# Mutating a nanobody against a cytidyltransferase-like protein

The target was a cytidyltransferase-like domain-containing protein from the Patescibacteria group: MKTVMVFGTFDGIHEGHRAMLKEARSLGDRLIVVVAQDHIIEHIKGELPRVNLLKRFEHLQRKDYVDEVVIGDSELGVWHIVRSRKPNLIAVGHDQQALHENLLDHYGELGCRPELVLLSHYEVSKERTYPRY

The starting binder was this nanobody: EVKLVESGGGLVQPGGSLRLSCAASGSIFSFNLMGWYRQTPGKQRDLVADISLGGYTRYGDSVKGRFTISRDNTKNTVYLQMNSLKPEDTAVYYCYGLRRSQRAYWGQGTQVTVSS

Co-folded model of the target and the binder:
């Protein structure tokens, strides 16, 4: 079973988000979506997300192509969810360069060796990015 | 079986205070997020406040500065201190808890009525 993990804020799910998640799901047998906590988003972007964590979590759970939704880590750059879940693949959005760089910086500490795959470019909301920290 | 049980609702005069409690029974594991939504008849539920396991809080705009959320992780209990209550705070207050990757648990609701 090939597990794919993707990260994001998902502050209002638009057609671009749906297309991205479907592509990520097609890369394996099970898609885990890691949704950022409100305080992480506020720290990174300077403001709380429009849709709170509970609602963003529930909205994602309703998608047929999402197999599991997980609350993200409470601290930036710790990658506890990756170390604990040990996905086979991490799908990275085209606008998630900071996330990609931080993951590479910590790659040797993960305790697993997930394949990193860059997803296709989609029209998505500005809140899609999961910055490095 | 996990259940969320609210208490502390009631009738209070404008300017008064109430303290809501919500305790989880049937589970020894902490919730990653606990909090309250409220609902007036004919309207959608509004976020009142929630608090993460690590103590990070979020408040709805209309209650910020008047309400304070806190939690006791050893008792799996969340508290809402409501000060300076207004008639527009009248609603059913629903407790919720969100575990790491499971769907949310909801309490039965407790009525808060602010009226002279």
């Amino acid at each position: 079973m090939k597990t794919v993990m993707v990260f994001g804020t998902f502050d209002g799910i638009h057609e671009g988000h749906r297309a991205m998640l479907k592509e990520a799901r097609s890369l394996g047998d099970r898609l885990i979506v890691v949704v950022a906590q409100d305080h992480i988003i506020e720290h990174i972007k300077g403001e709380l997300p429009r849709v709170n964590l509970l609602k963003r979590f529930e909205h994602l759970q309703r998608k047929d192509y999402v197999d599991e939704v997980v609350i993200g880590d409470s601290e930036l750059g710790v990658w506890h969810i990756v170390r604990s879940r040990k996905p086979n693949l991490i799908a990275v959005g085209h606008d998630q360069q900071a996330l990609h760089e931080n993951l590479l910086d910590h790659y040797g500490e993960l305790g697993c060796r997930p394949e990193l795959v860059l997803l296709s470019h989609y029209e998505v909301s500005k809140e899609r990015t999961y910055p490095r920290y | 079986e996990v259940k969320l049980v609210e208490s502390g609702g009631g009738l209070v005069q404008p300017g008064g205070s109430l303290r809501l409690s919500c305790a989880a029974s049937g589970s020894i594991f902490s919730f990653n997020l606990m909090g309250w939504y409220r609902q007036t008849p004919g309207k959608q539920r509004d976020l009142v406040a929630d608090i993460s396991l690590g103590g990070y809080t979020r408040y709805g705009d209309s209650v910020k500065g008047r309400f304070t959320i806190s939690r006791d992780n050893t008792k799996n209990t969340v508290y809402l201190q409501m000060n300076s209550l207004k008639p527009e705070d009248t609603a059913v207050y629903y407790c919720y808890g969100l575990r790491r990757s499971q769907r949310a648990y909801w309490g039965q609701g407790t009525q808060v009525t602010v009226s002279s």

Residues are numbered sequentially along each chain, without antibody numbering. All structures and binding effects here came from computation, not experiment.

The site centered on a target helix bearing Leu53, Leu54, Phe57, Glu58 and Gln61, beside a strand running from Glu68 to Ile71. The nanobody's CDR3 lay across both, its framework rested against Asn52, Leu54 and Lys55, and its CDR2 reached Asp38 and His39.

## R100V and Q102Y

With R100V and Q102Y, predicted association with the target deteriorated sharply. Binder Arg100 had rested on target Val70 and made a backbone hydrogen bond with Ile71, while binder Gln102 only grazed the helix. The mutant had no reliable docked position, so neither mutation could be singled out.

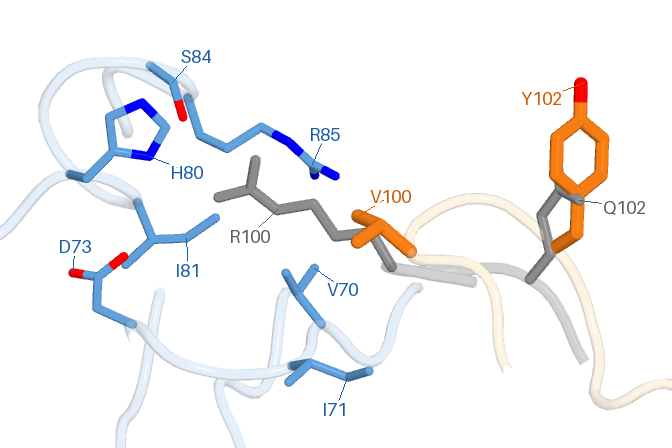
R100V and Q102Y overlaid on the earlier pose near target Val70, Ile71 and Arg85, with old side chains gray, new ones orange and target residues blue. Dashes in these pictures mark polar contacts in a single prediction; the description keeps to bonds found in a majority of the models.

## Y96Q and R99L

Relative to the best design so far, Y96Q and R99L seemed to strongly disfavor complex formation. No convincing complex emerged. Binder Arg99 had hardly touched the target, but Tyr96 had covered target Leu54, a greasy side chain that polar glutamine may suit poorly.

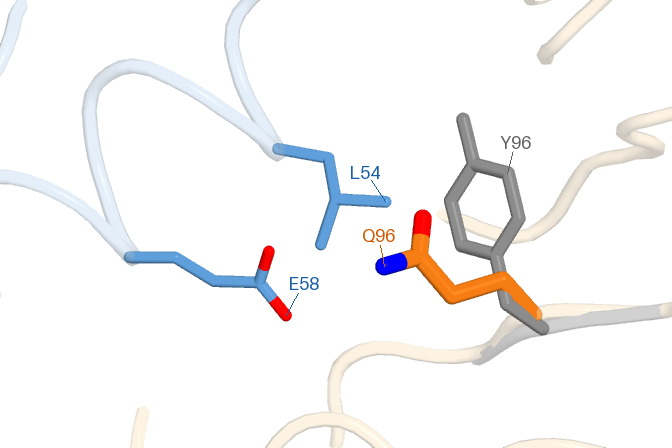
Y96Q overlaid on the earlier pose, with target Leu54 and Glu58.

## R58K and S101T

By the model's reckoning, the R58K/S101T mutant was a much weaker binder, with no dependable pose. Binder Arg58 had formed a salt bridge with target Asp38, hydrogen-bonded to the Pro49 backbone and leaned on Leu48 and Asn52. Lysine keeps the charge but lacks arginine's broad, flat hydrogen-bonding group. Threonine may also have disturbed binder Ser101's hydrogen bond to target Glu68.

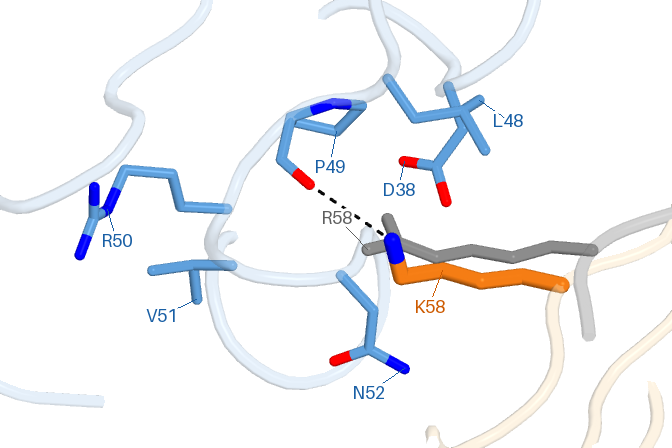
R58K with target Asp38, Leu48, Pro49 and Asn52.

## I28T, S52T and R103P

When I28T, S52T and R103P were modeled, the complex was stabilized, and all three were carried forward. Binder position 28 stayed off the target, Thr52 brushed target His39 as well as Gln37, and position 103 still skimmed Gln61.

The larger changes were elsewhere in CDR3, where Ser101 gained a backbone hydrogen bond to target Gln61 and Arg100 lost its hold on Val70 and Ile71. Proline restricts the backbone and may have reshaped the loop, though it was not tested alone.

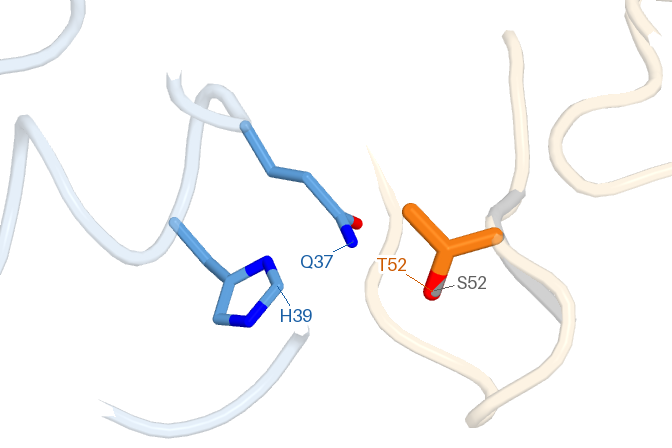
S52T with target Gln37 and His39.

## Y56R, S101I and P103M

Y56R, S101I and P103M left the nanobody a far weaker predicted binder, without a credible pose. Binder Tyr56 had lain against target His39, and Ser101 had hydrogen-bonded to Glu68, which isoleucine's side chain cannot do. Methionine also removed the constraint of the lightly touching Pro103.

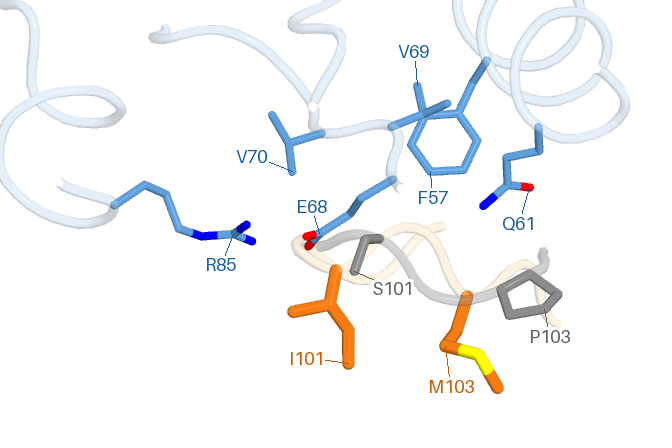
S101I and P103M overlaid on the earlier pose, with target Phe57, Gln61 and Glu68.

## G54D, R99F and Q102S

G54D, R99F and Q102S were worth a look, because together they improved predicted binding, and the mutant became the best design so far. Binder Gly54 had made no lasting contact, whereas aspartate's carboxylate hydrogen-bonded to target Ser74. That was the likeliest source of the gain, since binder position 99 stayed clear of the target and position 102 remained peripheral.

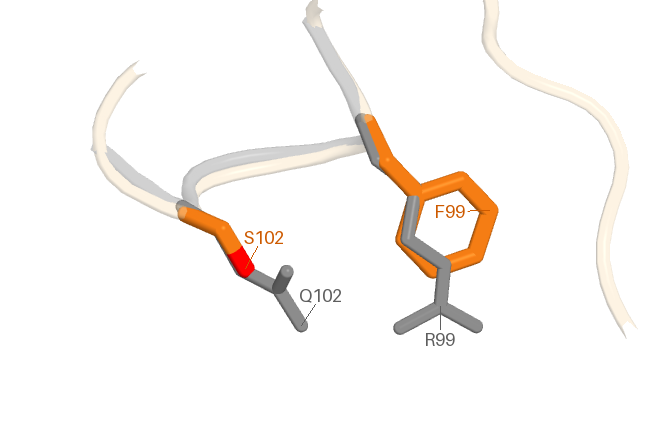
Q102S and R99F, with no target residue close enough to be drawn.

## L33I, R58D and Y96L

With L33I, R58D and Y96L, modeled association fell steeply, and the nanobody could not be placed with confidence. Binder Leu33 and Tyr96 had covered target Leu53 and Leu54, respectively, and both changed shape. Replacing Arg58 put a negative charge where target Asp38 had had a positive partner, a plausible source of repulsion.

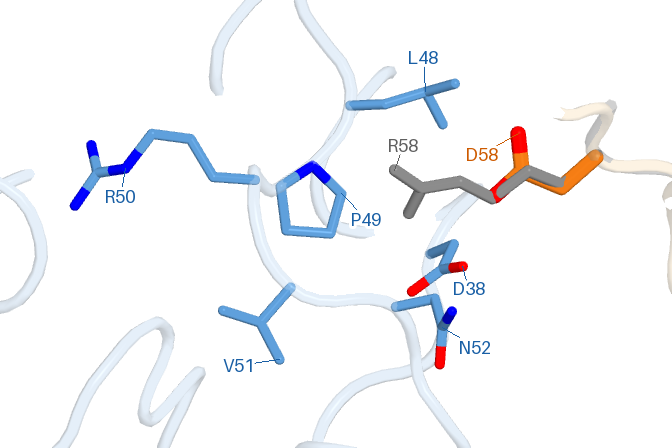
R58D overlaid on the earlier pose, with target Asp38, Pro49 and Asn52.

## N32S and S102R

Compared with the best design so far, N32S and S102R seemed to leave complex formation about unchanged, and the mutant was set aside. The shorter binder Ser32 kept only a light touch on target Ile71, and position 102 still just grazed Phe57 and Gln61.

Binder Arg100 regained its contacts with target Val70 and Ile71, but Leu98 slipped off Leu54 and Ser101 lost its bond to Gln61. These shifts may have canceled out.

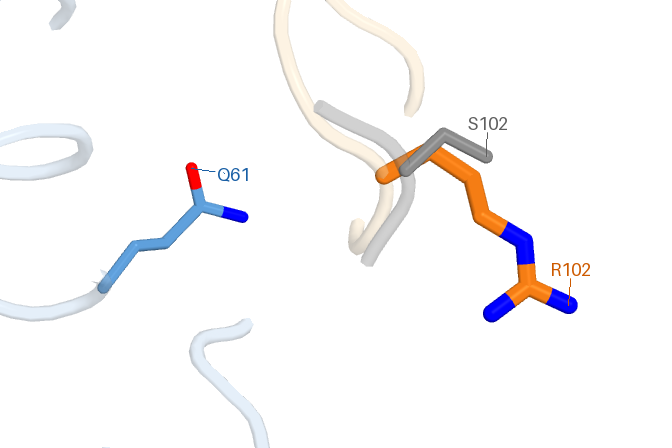
S102R with target Gln61.

## S102R and A104S

The model rated the S102R/A104S mutant a stronger binder than the best design so far, and both mutations were kept. Binder Arg102 now made a backbone hydrogen bond to target Gln61. Ala104 had scarcely reached target Glu58, but serine's hydroxyl hydrogen-bonded to it, as did binder Trp106.

Hydrogen-bond donors suit a glutamate, so A104S probably helped, although the gain belonged to the pair.

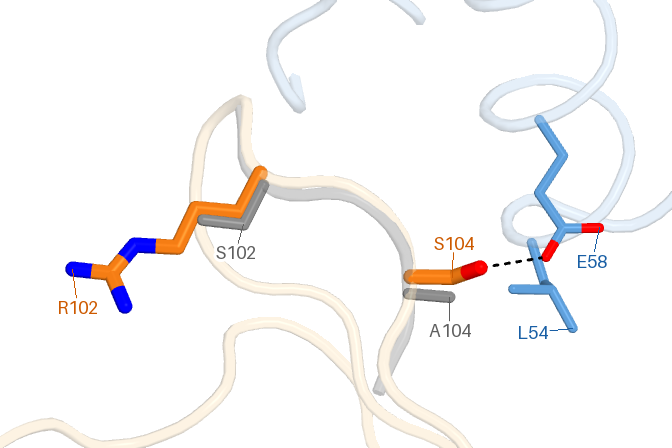
A104S and S102R, with target Leu54 and Glu58.

## Y56F, L98A and S104T

When Y56F, L98A and S104T were modeled, the complex was greatly destabilized. Binder Leu98 had spanned target Leu54, Phe57 and Ile71, while alanine reached only Phe57, probably leaving that hydrophobic patch underfilled.

Binder Phe56 still met target His39, and Thr104 still bonded to Glu58. However, binder Ser101 and Trp106 lost their hydrogen bonds to Glu68 and Glu58, and Arg100 came near the like-charged target Arg85.

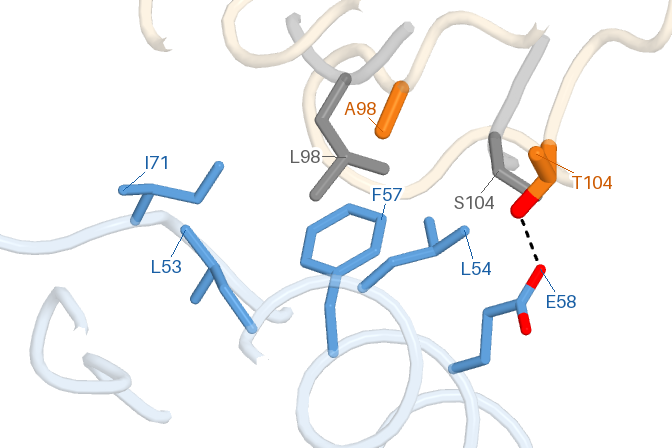
L98A and S104T, with target Leu54, Phe57, Glu58 and Ile71.

## D50N and Y56R

D50N and Y56R made the nanobody a much weaker binder in the prediction, with no trustworthy pose. Binder Asp50 had sat near target Asp38, so neutralizing it should have eased repulsion. Any benefit may have been swamped by the loss of Tyr56's ring from target His39.

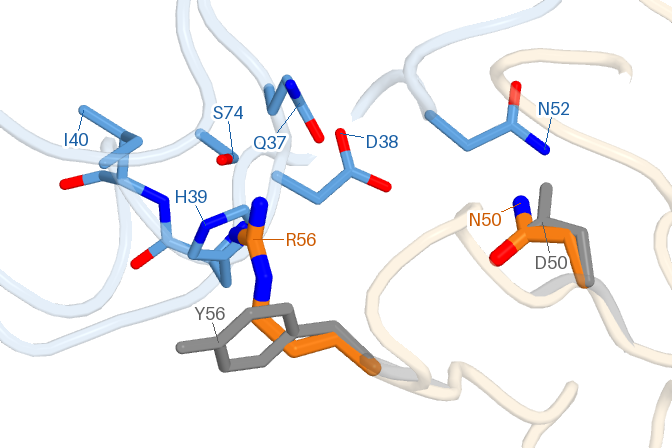
D50N and Y56R overlaid on the earlier pose, with target Asp38 and His39.

## T52V, L98I and S104A

T52V, L98I and S104A were worth a look, because they hardly moved predicted binding, though they were not retained. Binder Ile98, the same size as leucine, still covered target Leu54, Phe57 and Ile71, and position 52 remained marginal.

The hydrogen bonds from binder positions 104 and 106 to target Glu58 disappeared, so they were evidently dispensable here. Binder Asn32 also left Ile71, while Asp54 settled against Ser74.

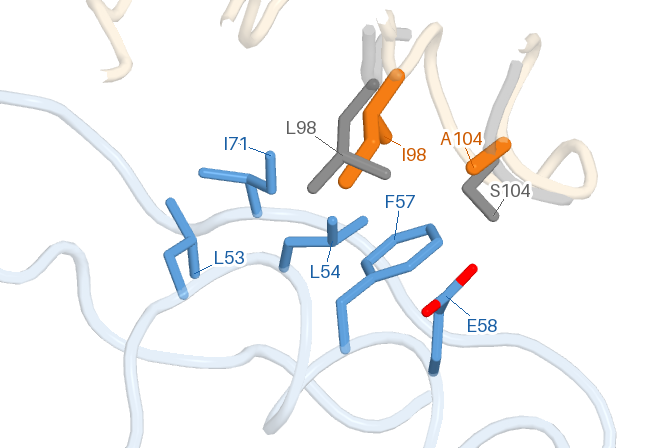
L98I and S104A, with target Leu54, Phe57, Glu58 and Ile71.

## N32R and L98K

With N32R and L98K, predicted association worsened drastically, leaving no clear binding arrangement. Binder Asn32 and Leu98 had both pressed against target Ile71. Placing long, charged side chains on this nonpolar surface probably cost hydration without offering a charged partner in return.

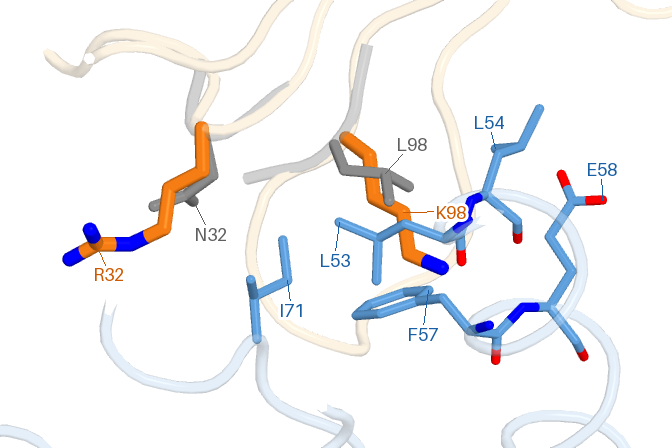
L98K and N32R overlaid on the earlier pose, with target Leu54, Phe57 and Ile71.

## L33F and L98V

Relative to the best design so far, L33F and L98V seemed to disfavor complex formation. Binder Phe33 kept leucine's contacts with target Leu53 and Leu54 and added Ile71, but the shorter Val98 held only Phe57. The extra bulk at 33 apparently did not compensate, and binder Ser104 and Trp106 also loosened around target Glu58.

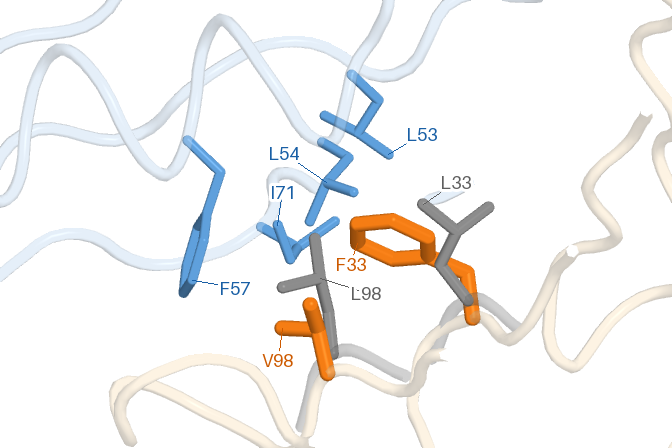
L98V and L33F, with target Leu53, Leu54, Phe57 and Ile71.

## Y56R, L98Y and R102H

By the model's estimate, the Y56R/L98Y/R102H mutant bound far more weakly, and its placement was uncertain. Tyrosine may have been too bulky for binder Leu98's place among target Leu54, Phe57 and Ile71. But Tyr56's contact with His39 and Arg102's backbone bond to Gln61 were also at stake.

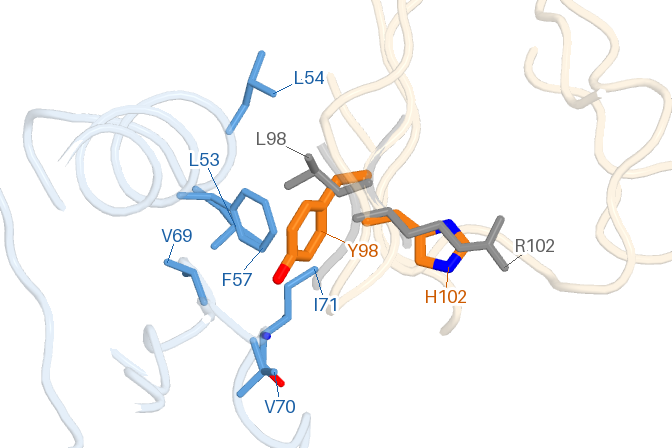
L98Y and R102H overlaid on the earlier pose, with target Leu54, Phe57 and Ile71.

## Y56F and S104N

When Y56F and S104N were modeled, the complex became much less stable. Binder Phe56 stayed on target His39, and Asn104 bonded to Glu58, though without serine's close fit. Binder Ser101 and Trp106 lost their bonds to Gln61 and Glu58.

These changes did not fully explain so large a drop. Both Y56F mutants fared badly, so the tyrosine hydroxyl may have mattered.

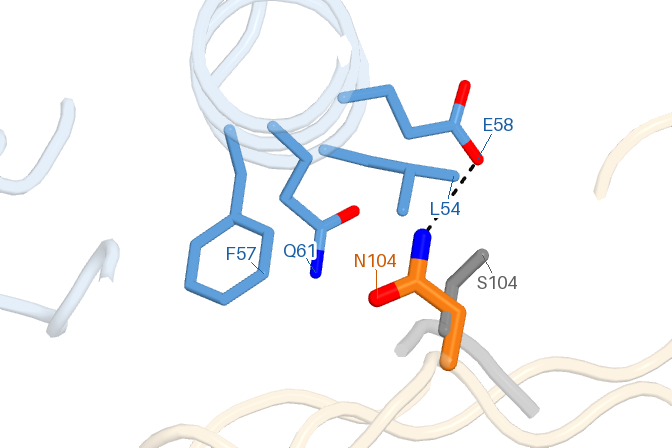
S104N with target Leu54, Phe57, Glu58 and Gln61.

## R58K and R100K

R58K and R100K left the nanobody a far poorer predicted binder, with no settled pose. Binder Arg100 had by then only skimmed the target around Val70. Suspicion therefore fell on the loss of Arg58, whose reach across target Asp38 and Pro49 lysine may not reproduce.

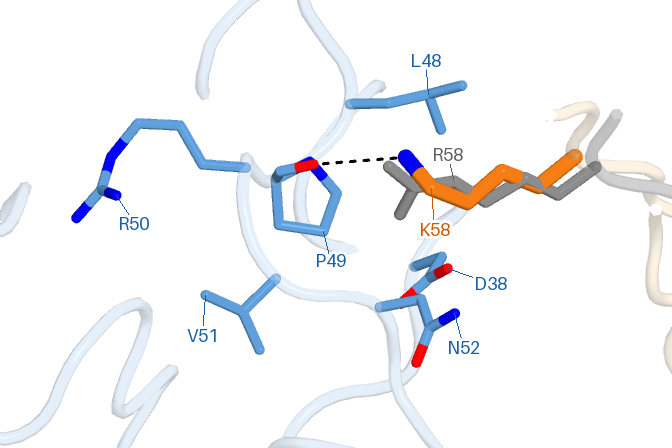
R58K beside target Asp38, Pro49 and Asn52.

## D54T, Y96F and S104R

D54T, Y96F and S104R were worth a look, because they severely impaired predicted binding. The mutant had no believable pose. Binder Asp54 had bonded to target Ser74, Tyr96 had covered Leu54, and Ser104 had fitted against Glu58. Arginine complements glutamate's charge but may have been too large there.

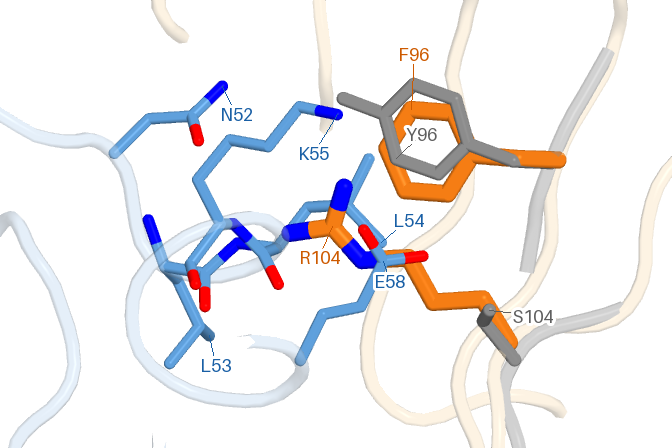
S104R and Y96F overlaid on the earlier pose, with target Leu54, Lys55 and Glu58.

## What the target wants from a binder

The best design overall came from the S102R/A104S step and differed from the start by I28T, S52T, G54D, R99F, Q102R, R103P and A104S. It was predicted to bind far better, with a confidently modeled interface.

Its sequence was: EVKLVESGGGLVQPGGSLRLSCAASGSTFSFNLMGWYRQTPGKQRDLVADITLDGYTRYGDSVKGRFTISRDNTKNTVYLQMNSLKPEDTAVYYCYGLFRSRPSYWGQGTQVTVSS

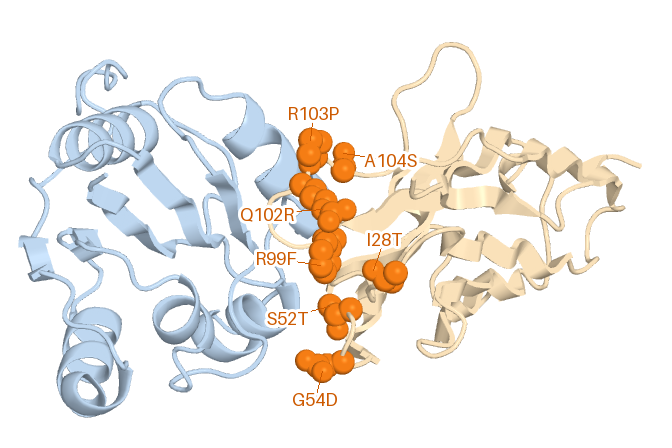
The final complex, with the target pale blue, the binder pale orange and side chains that differ from the start as orange spheres.

The predictions favored a well-filled hydrophobic center. Target Leu54, Phe57 and Ile71 suited leucine or isoleucine at binder position 98, while mutants with smaller, charged or aromatic residues there lost ground. Binder Leu33, Tyr37, Tyr96 and Trp106 completed the cover over the helix.

Around that center, the predictions favored specific binder residues: Arg58 for target Asp38 and Pro49, Tyr56 for His39, Ser101 for Glu68, Asp54 for Ser74 and a small residue at 104, preferably serine, for Glu58.

Because the mutations came in groups, individual assignments remain inferences. Still, the gains all came from positions that had made little or no contact. The predictions argued against replacing binder Tyr56, Arg58, Tyr96 or Ser101, even with chemically similar residues.